# A nanobody against an SCP domain, one swap at a time

Let's begin with the surface our nanobody covers. It belongs to an SCP domain-containing protein from placental mammals, and it spans helices, strands and loops, with aromatic and aliphatic side chains set among charged ones.

Here is the target: MTMKYFLYLAAATGFLPVWIIQAKPTPVPYVPYNTLLTELATVQEEIVTVHNTLRRGVVPSASNMLKMDWSEEAAQNARMLSKQCELRESNSIKRRITNTFCGENMHLTTYPISWSSVIKIWYNESKYFKYGEQISTDDGLTIEHYTQIVWATSYLIGCGISSCPKRLATQFLYICHYCHD

And here is the starting nanobody: EVQVVESGGGLVQPGGSLRLSCAASGFRTFSYGGVVAWYRQAPGNQHERVAIIISPGDIYYRDSVKGRFTISRDNAKNTGYLQMNSLKSEDTAVYYCATAGVPSSSSGRPRRYWGQGTQVTVSS

Co-folded model of the target and the binder:
């Protein structure tokens, strides 16, 4: 009886693998970096649609939740800032567009993932512990990313991504700007 | 100016109950999509989140308080609440309310706001 046959039998019976898997979150799928460029109309539509779907799900009874639309002006700022490859809060003047200022959500990875996955990470990060950490606290989580996504008076969104070469690995910096009424 | 103020702390025997309140002023963060979270810090420890209410259907608790604590909010009053039942000595801490909001609709990104905290002591 080979090891291959033994593992097949264990998986077919649902014994040990089911118990082990319940303690581990599912990995997020990688995608090609060139499918994430925010110059692509399909990417812009994905970003806007995911945000508006999430915003509809949290409408309070007295809410005036604005529907967000794509802003190329905000996206150009987000693309420029993403190319600086710095995970620190940008100057609000550099986020300004015609007639308003914009907020910011940022995410840095070592592997490219879909915009939908990043936006859902921002939306959900106040709900969960990070996978694989033995942290007894949630103080590494932020409520600011969620609040930016659902802020009722945000009506324009523009996002950018960059590939950030580093000595040991390439990093990917996702930035979205949210412009308020 | 944005302010967050906690109240309702005190000294209680094990098994007792307390209700904490979190009043936000300076803007209507709860009506605009802000959340209410309760954190606690015992001496010498880091802050830990014990409960968060994102929306009426999205409430999460730390496992150590689940079934004993209930978080709620009243958007019209811009106030959050934490009902703490079956209190244990290990619940002794300063409790902080946290929220996030944009102080001005014309600038900036959401900021996280904390109050001064309210002391909860569970002792016989």
């Amino acid at each position: 009886m080979t090891m291959k046959y033994f593992l097949y039998l264990a998986a077919a019976t649902g014994f040990l693998p089911v118990w082990i898997i319940q303690a581990k979150p599912t990995p997020v799928p990688y995608v090609p970096y060139n499918t994430l460029l925010t110059e692509l109309a399909t990417v812009q539509e994905e970003i806007v649609t995911v945000h508006n779907t999430l915003r509809r799900g949290v409408v309070p009874s007295a809410s005036n939740m604005l529907k967000m639309d794509w802003s190329e002006e905000a996206a150009q700022n987000a693309r420029m800032l993403s190319k600086q490859c710095e995970l620190r809060e940008s100057n609000s003047i550099k986020r300004r567009i015609t007639n308003t200022f914009c907020g910011e959500n940022m995410h840095l990875t070592t592997y490219p993932i879909s915009w939908s996955s990043v936006i859902k990470i921002w939306y959900n990060e106040s709900k969960y512990f990070k996978y694989g950490e033995q942290i007894s606290t949630d103080d590494g989580l932020t409520i600011e990313h969620y609040t930016q996504i659902v802020w009722a008076t945000s009506y324009l969104i523009g996002c950018g991504i960059s590939s950030c070469p580093k000595r040991l690995a390439t990093q990917f910096l996702y930035i979205c700007h949210y412009c308020h009424d | 100016e944005v302010q967050v103020v906690e109240s309702g702390g005190g000294l209680v025997q094990p098994g007792g109950s307390l209700r904490l309140s979190c009043a936000a002023s300076g803007f209507r963060t709860f009506s605009y999509g802000g959340v209410v979270a309760w954190y606690r810090q015992a001496p010498g420890n880091q802050h830990e989140r014990v409960a968060i209410i994102i929306s009426p259907g999205d409430i999460y608790y730390r496992d150590s308080v689940k079934g004993r604590f209930t978080i709620s909010r009243d958007n019209a009053k811009n106030t959050g609440y934490l009902q703490m039942n079956s209190l244990k000595s290990e619940d002794t801490a300063v409790y902080y309310c946290a929220t996030a909001g944009v102080p001005s609709s014309s600038s900036g990104r959401p900021r996280r706001y904390w109050g001064q905290g309210t002391q909860v002591t569970v002792s016989s």

Every structure and effect I describe is computed, not measured. Numbering runs sequentially along each chain, without an antibody scheme.

At the start, the binder's CDR1 loop meets target Ile143, Tyr146 and Trp151, CDR2 lies against target Lys127, and CDR3 reaches across to target Glu89, Phe101 and Glu144. Each swap is made in the best nanobody so far, which I call the working design.

## 1. P56D

We start in CDR2, where binder Pro56 has no lasting contact with the target. The modeled complex suggests that P56D greatly loosens binding, so we keep proline.

The variant cannot be placed reliably, which leaves no contacts to interpret. Perhaps a negative charge is costly here.

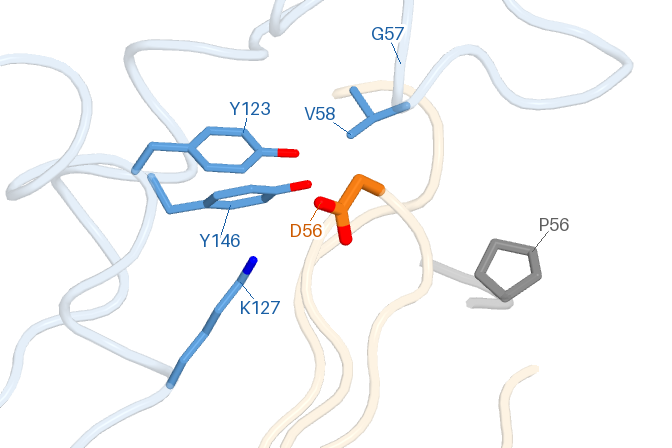
P56D, laid onto the earlier pose near target Val58, Tyr123, Lys127 and Tyr146, with the old side chain gray, the new one orange and target residues blue. Here and below, any dashes link polar atoms that lie close in one sampled model; the description keeps to bonds found in a majority of the models.

## 2. V35L

Binder Val35, in CDR1, rests against target Ile143 and Tyr146. What happens to predicted binding with V35L? It drops sharply, and valine stays.

No dependable arrangement of the complex emerges. Both side chains are hydrophobic, so I suspect that leucine is too long for the space.

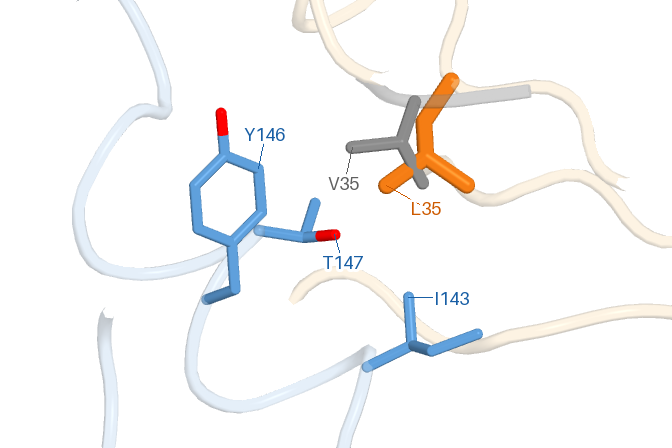
V35L beside target Ile143, Tyr146 and Thr147.

## 3. I52N

Binder Ile52, in CDR2, only grazes target Ser126 and Ile143. With I52N, the modeled association seems to deteriorate badly, and we keep isoleucine.

Again the placement is uncertain. Such light contacts hardly explain the loss, though isoleucine may support the nanobody's own loops in a way that polar asparagine cannot.

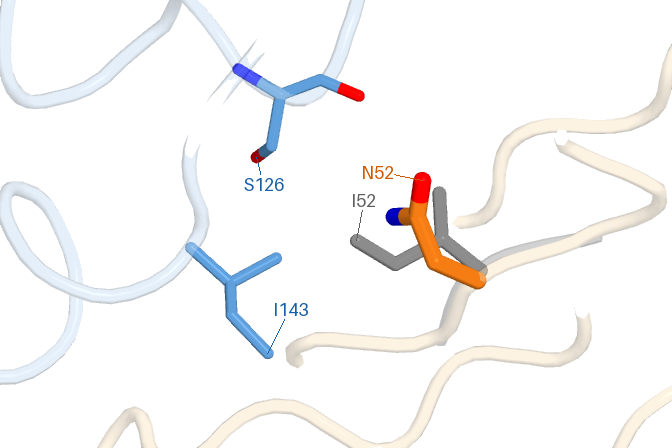
I52N, laid onto the earlier pose beside target Ser126 and Ile143.

## 4. V102P

In CDR3, binder Val102 leans on target Trp151. Predicted binding by the V102P variant surpasses that of the working design, and we carry it forward.

Proline itself only brushes that tryptophan, but the whole binder shifts. Its Pro103 meets target Phe101, and its Ser31 and Arg49 gain hydrogen bonds, while other contacts go, including binder Asp58's salt bridge to target Lys127. Proline probably helps by shaping the loop.

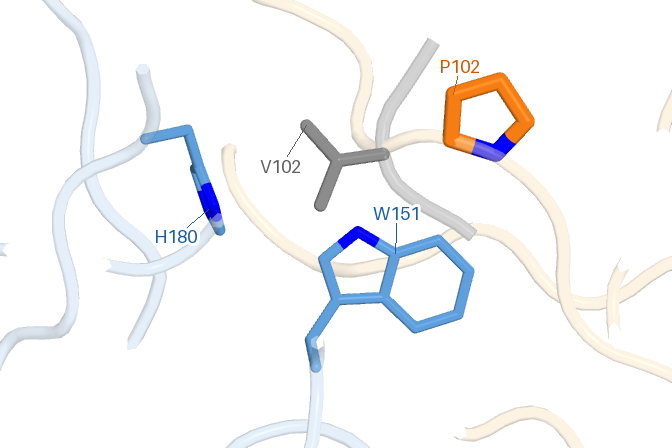
V102P near target Trp151 and His180.

## 5. S104P

Further along CDR3, binder Ser104 lightly touches target Phe101. The modeled complex suggests that S104P loosens binding, so serine stays.

This proline finds no steady partner, and the backbone hydrogen bond to target Ala152 passes from binder Tyr32 to Ser31. Binder Phe27 also leaves target Trp151. Stiffening this spot may disturb how CDR1 sits.

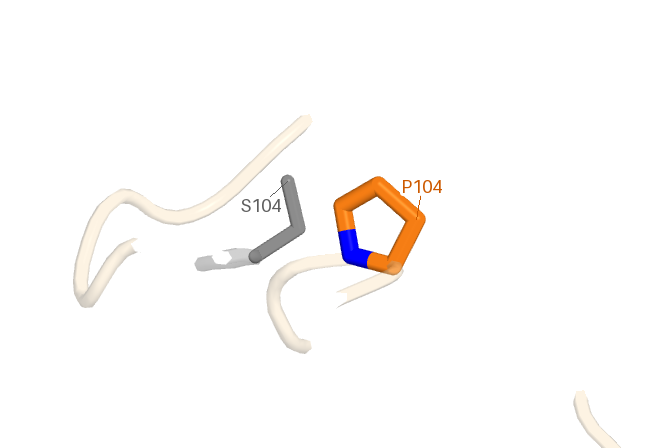
S104P, with the old binder laid onto the new pose and no target residue close enough to draw.

## 6. Y60M

Binder Tyr60, in CDR2, lies against target Lys127 and Phe129. With Y60M, predicted binding goes down, and we keep tyrosine.

Methionine retains both neighbors and adds target Ser126, but binder Arg49 loses hydrogen bonds to target Tyr128 and Thr142. A flat ring may brace this region better than a flexible chain.

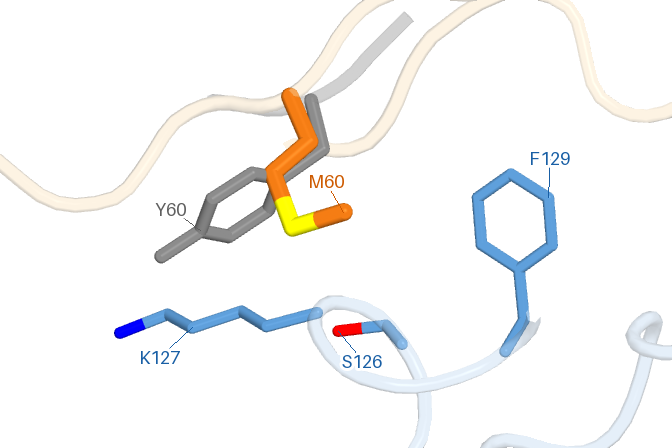
Y60M beside target Ser126, Lys127 and Phe129.

## 7. G108L

Binder Gly108, in CDR3, uses its backbone to hydrogen-bond with target Gly103 and His180. With G108L, the computed association seems to deteriorate severely, so glycine remains.

The nanobody has no clear resting place. Where backbones approach this closely, a side chain may be hard to accommodate.

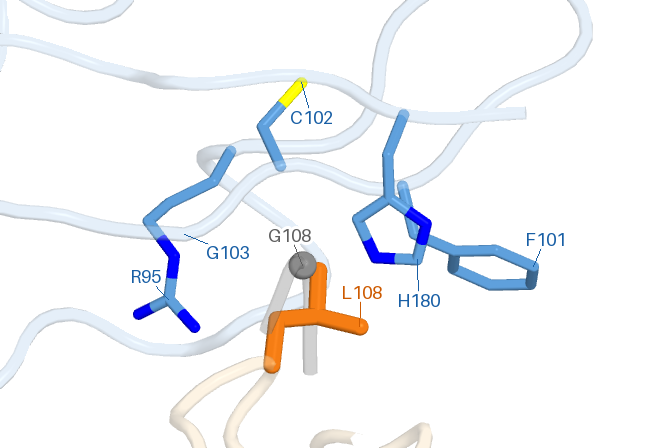
G108L among target Arg95, Phe101, Gly103 and His180.

## 8. I54L

Back in CDR2, binder Ile54 contacts target Tyr146. The I54L variant is predicted to bind more tightly than the working design, and it takes over, with Pro102 retained.

Leucine keeps the tyrosine contact, while binder Arg49 settles against target Ser126 and binder Arg112 against target Ile143. These side chains are isomers, so the likely cause is shape: moving the branch away from the backbone may let neighbors seat better.

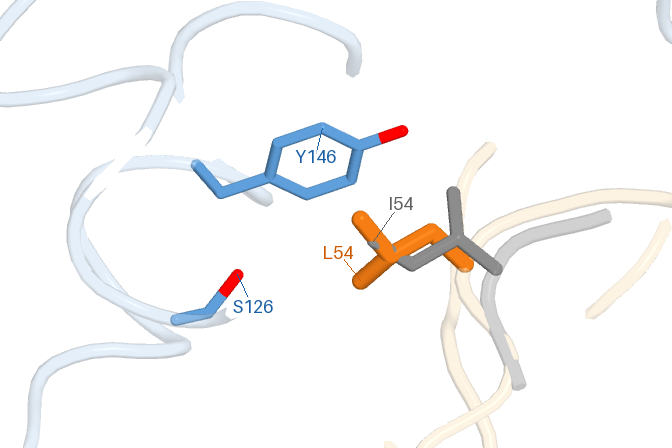
I54L beside target Ser126 and Tyr146.

## 9. A100V

Binder Ala100, in CDR3, just reaches target Thr147 and Trp151. The modeled complex suggests that A100V tightens binding, so valine joins the working design.

It nestles against target Ile143 and Thr147, and binder Ser55 gains a hydrogen bond to the backbone of target Val59. The added methyl groups plausibly fill space that alanine leaves empty.

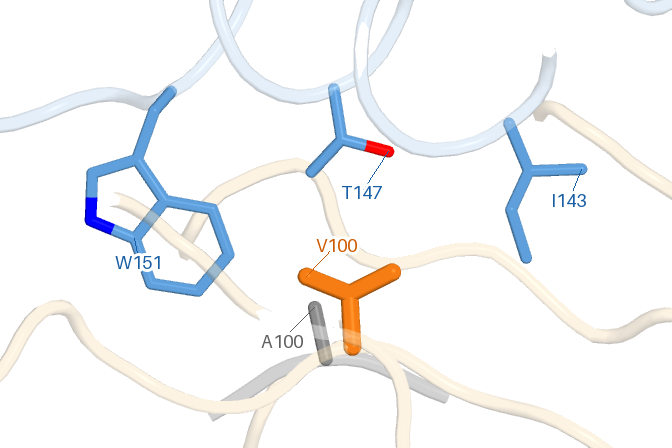
A100V near target Ile143, Thr147 and Trp151.

## 10. L54D

Binder Leu54 now touches both Lys127 and Tyr146 of the target. What does L54D do to predicted binding? It falls steeply, and leucine stays.

Aspartate remains against the tyrosine but forms no salt bridge with the lysine. The framework also loses contacts with target Gly132, Glu133 and Ile135. This position seems to need nonpolar bulk, despite the positive charge nearby.

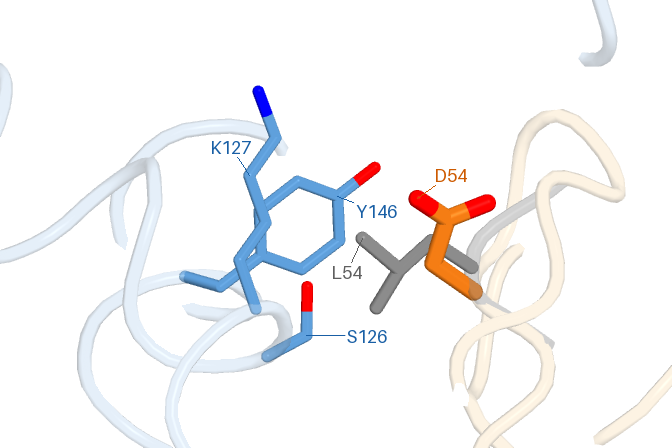
L54D beside target Ser126, Lys127 and Tyr146.

## 11. Y32K

Binder Tyr32, in CDR1, lies against target Trp151 and Thr153 and shares a backbone hydrogen bond with target Ala152. With Y32K, the modeled association seems to weaken, so we keep tyrosine.

Lysine holds none of those contacts. A charged, flexible chain is probably a poor substitute for a broad ring beside tryptophan.

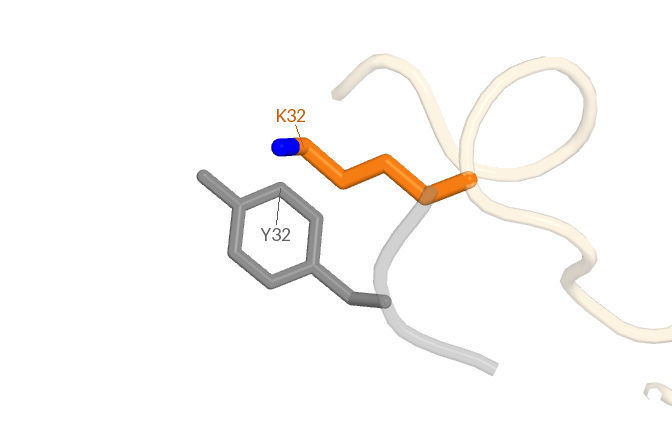
Y32K, with the old binder laid onto the new pose and no target residue within drawing range.

## 12. G108Y

We return to binder Gly108 and its backbone bonds with target Gly103 and His180. Predicted binding by the G108Y variant trails far behind the working design, and we set it aside.

Both bonds survive, and the ring adds contacts with target Ser92 and Phe101. Yet binder Tyr32 loses its bond to target Ala152, and binder Arg49 its salt bridge to target Glu133. Making room for the ring may unseat distant parts of the interface.

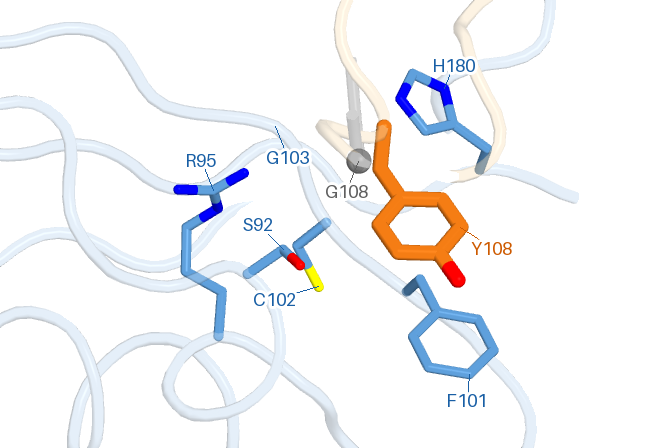
G108Y among target Ser92, Phe101, Gly103 and His180.

## 13. P56N

In the current working design, binder Pro56 rests on target Pro60. The modeled complex suggests that P56N leaves binding about the same, so proline stays.

Asparagine hydrogen-bonds to target Tyr123 and, through its backbone, to target Tyr146, perhaps offsetting the lost packing. Proline therefore looks replaceable. Aspartate's earlier result may reflect its charge, although that swap was made in a different background.

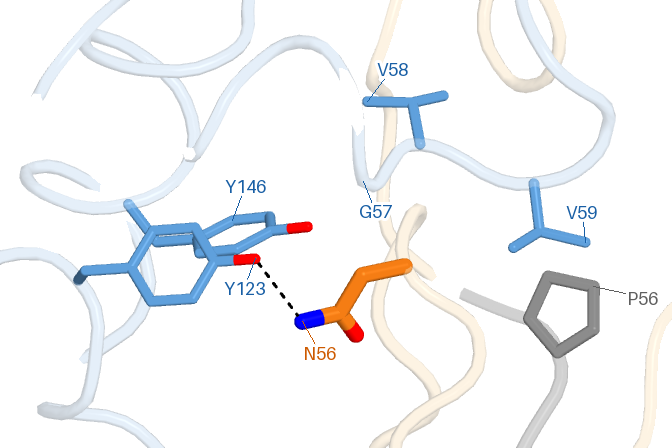
P56N, with the old binder laid onto the new pose, near target Val59, Tyr123 and Tyr146.

## 14. L54I

L54I puts isoleucine back where binder Leu54 meets target Lys127 and Tyr146, this time with binder Val100 present. Predicted binding goes down a long way, and we keep leucine.

Isoleucine holds only the tyrosine, and framework contacts with target Gly132, Glu133 and Ile135 disappear, as they do with aspartate. Hydrophobicity alone seems insufficient; leucine's shape may help position the framework.

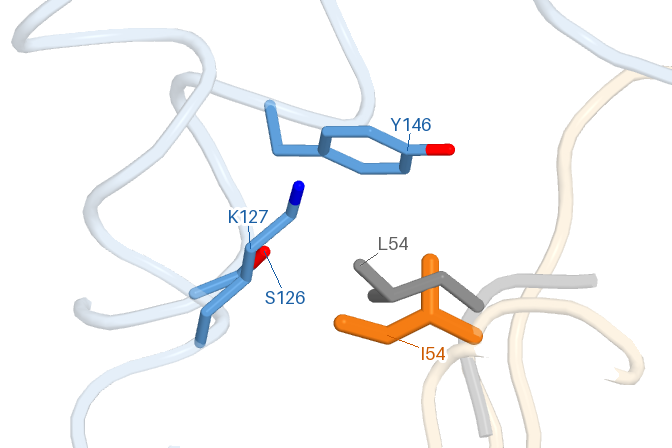
L54I beside target Ser126, Lys127 and Tyr146.

## 15. S55G

Next door in CDR2, binder Ser55 hydrogen-bonds to the backbone of target Val59. With S55G, the computed association seems to deteriorate greatly, so serine remains.

Glycine merely skims target Val58, Val59 and Tyr146, and binder Leu54 loses target Lys127. Removing the hydroxyl and freeing the backbone may both unsettle the loop.

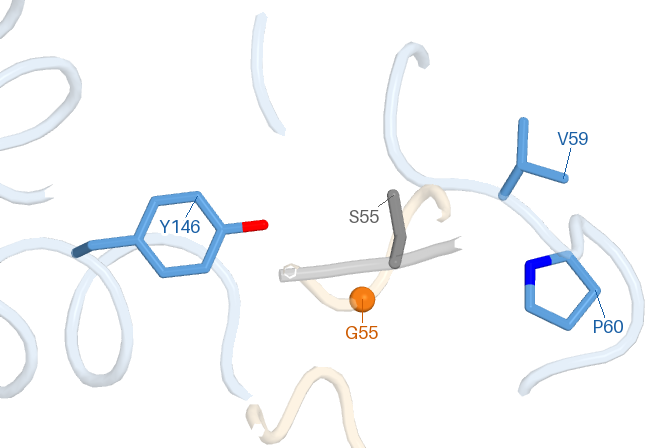
S55G near target Val59, Pro60 and Tyr146.

## 16. G108V

Now take binder Gly108, still bonded to target Gly103 and His180, and make it valine. Predicted binding by the G108V variant trails that of the working design, and glycine stays.

Valine touches target Ser92, Phe101 and Cys102 and keeps the Gly103 bond, but not the one to His180. Binder Ser106 and Ser107 lose their bonds to target Ser92 and Arg95. The added packing apparently fails to repay the disruption.

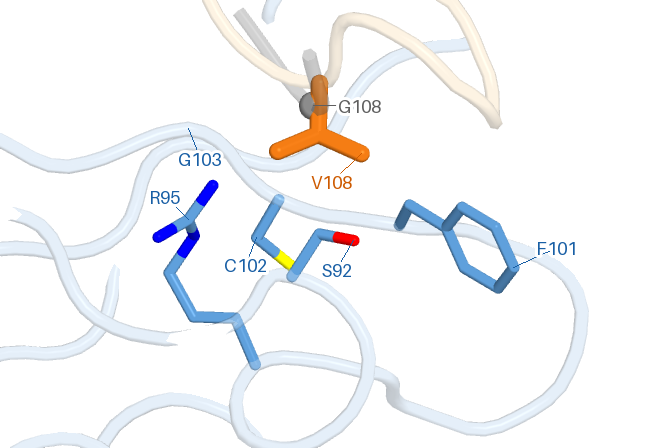
G108V among target Ser92, Arg95, Phe101, Cys102 and Gly103.

## What this target wants

The best design in the series carries V102P, I54L and A100V. It is predicted to bind far better than the start, with a confidently modeled interface.

Here is its sequence: EVQVVESGGGLVQPGGSLRLSCAASGFRTFSYGGVVAWYRQAPGNQHERVAIILSPGDIYYRDSVKGRFTISRDNAKNTGYLQMNSLKSEDTAVYYCATVGPPSSSSGRPRRYWGQGTQVTVSS

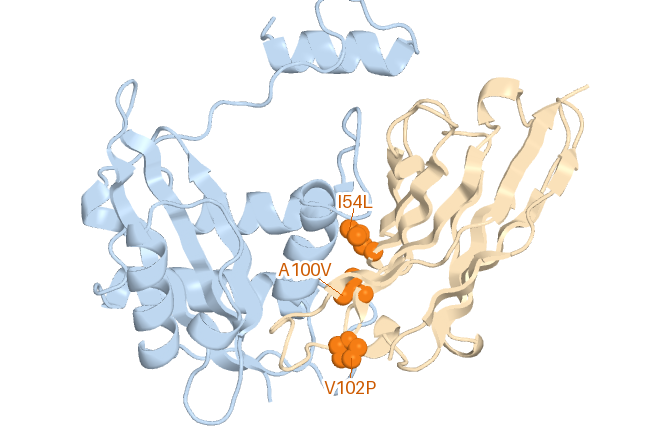
The whole final complex, with the target pale blue, the binder pale orange and the side chains from V102P, I54L and A100V as orange spheres.

Against target Ile143, Tyr146 and Thr147, the predictions favor precisely shaped hydrophobic side chains: binder Val35, Leu54 and Val100. They favor aromatic rings on either side, with binder Tyr32 against target Trp151 and binder Tyr60 against target Lys127 and Phe129.

In the binder's loops, they favor Ile52, a hydrogen-bonding Ser55, Pro102, and Gly108 against the target's strand. Position 56 accepts proline or asparagine. Binder Arg49, Arg111 and Arg112 also pair with target glutamates in the final model, although no swap tests them.

The predictions argue against aspartate at binder positions 54 and 56, isoleucine at 54, leucine at 35, proline at 104 and added bulk at 108. A new local contact can come at the expense of others, so judge each swap by the whole interface.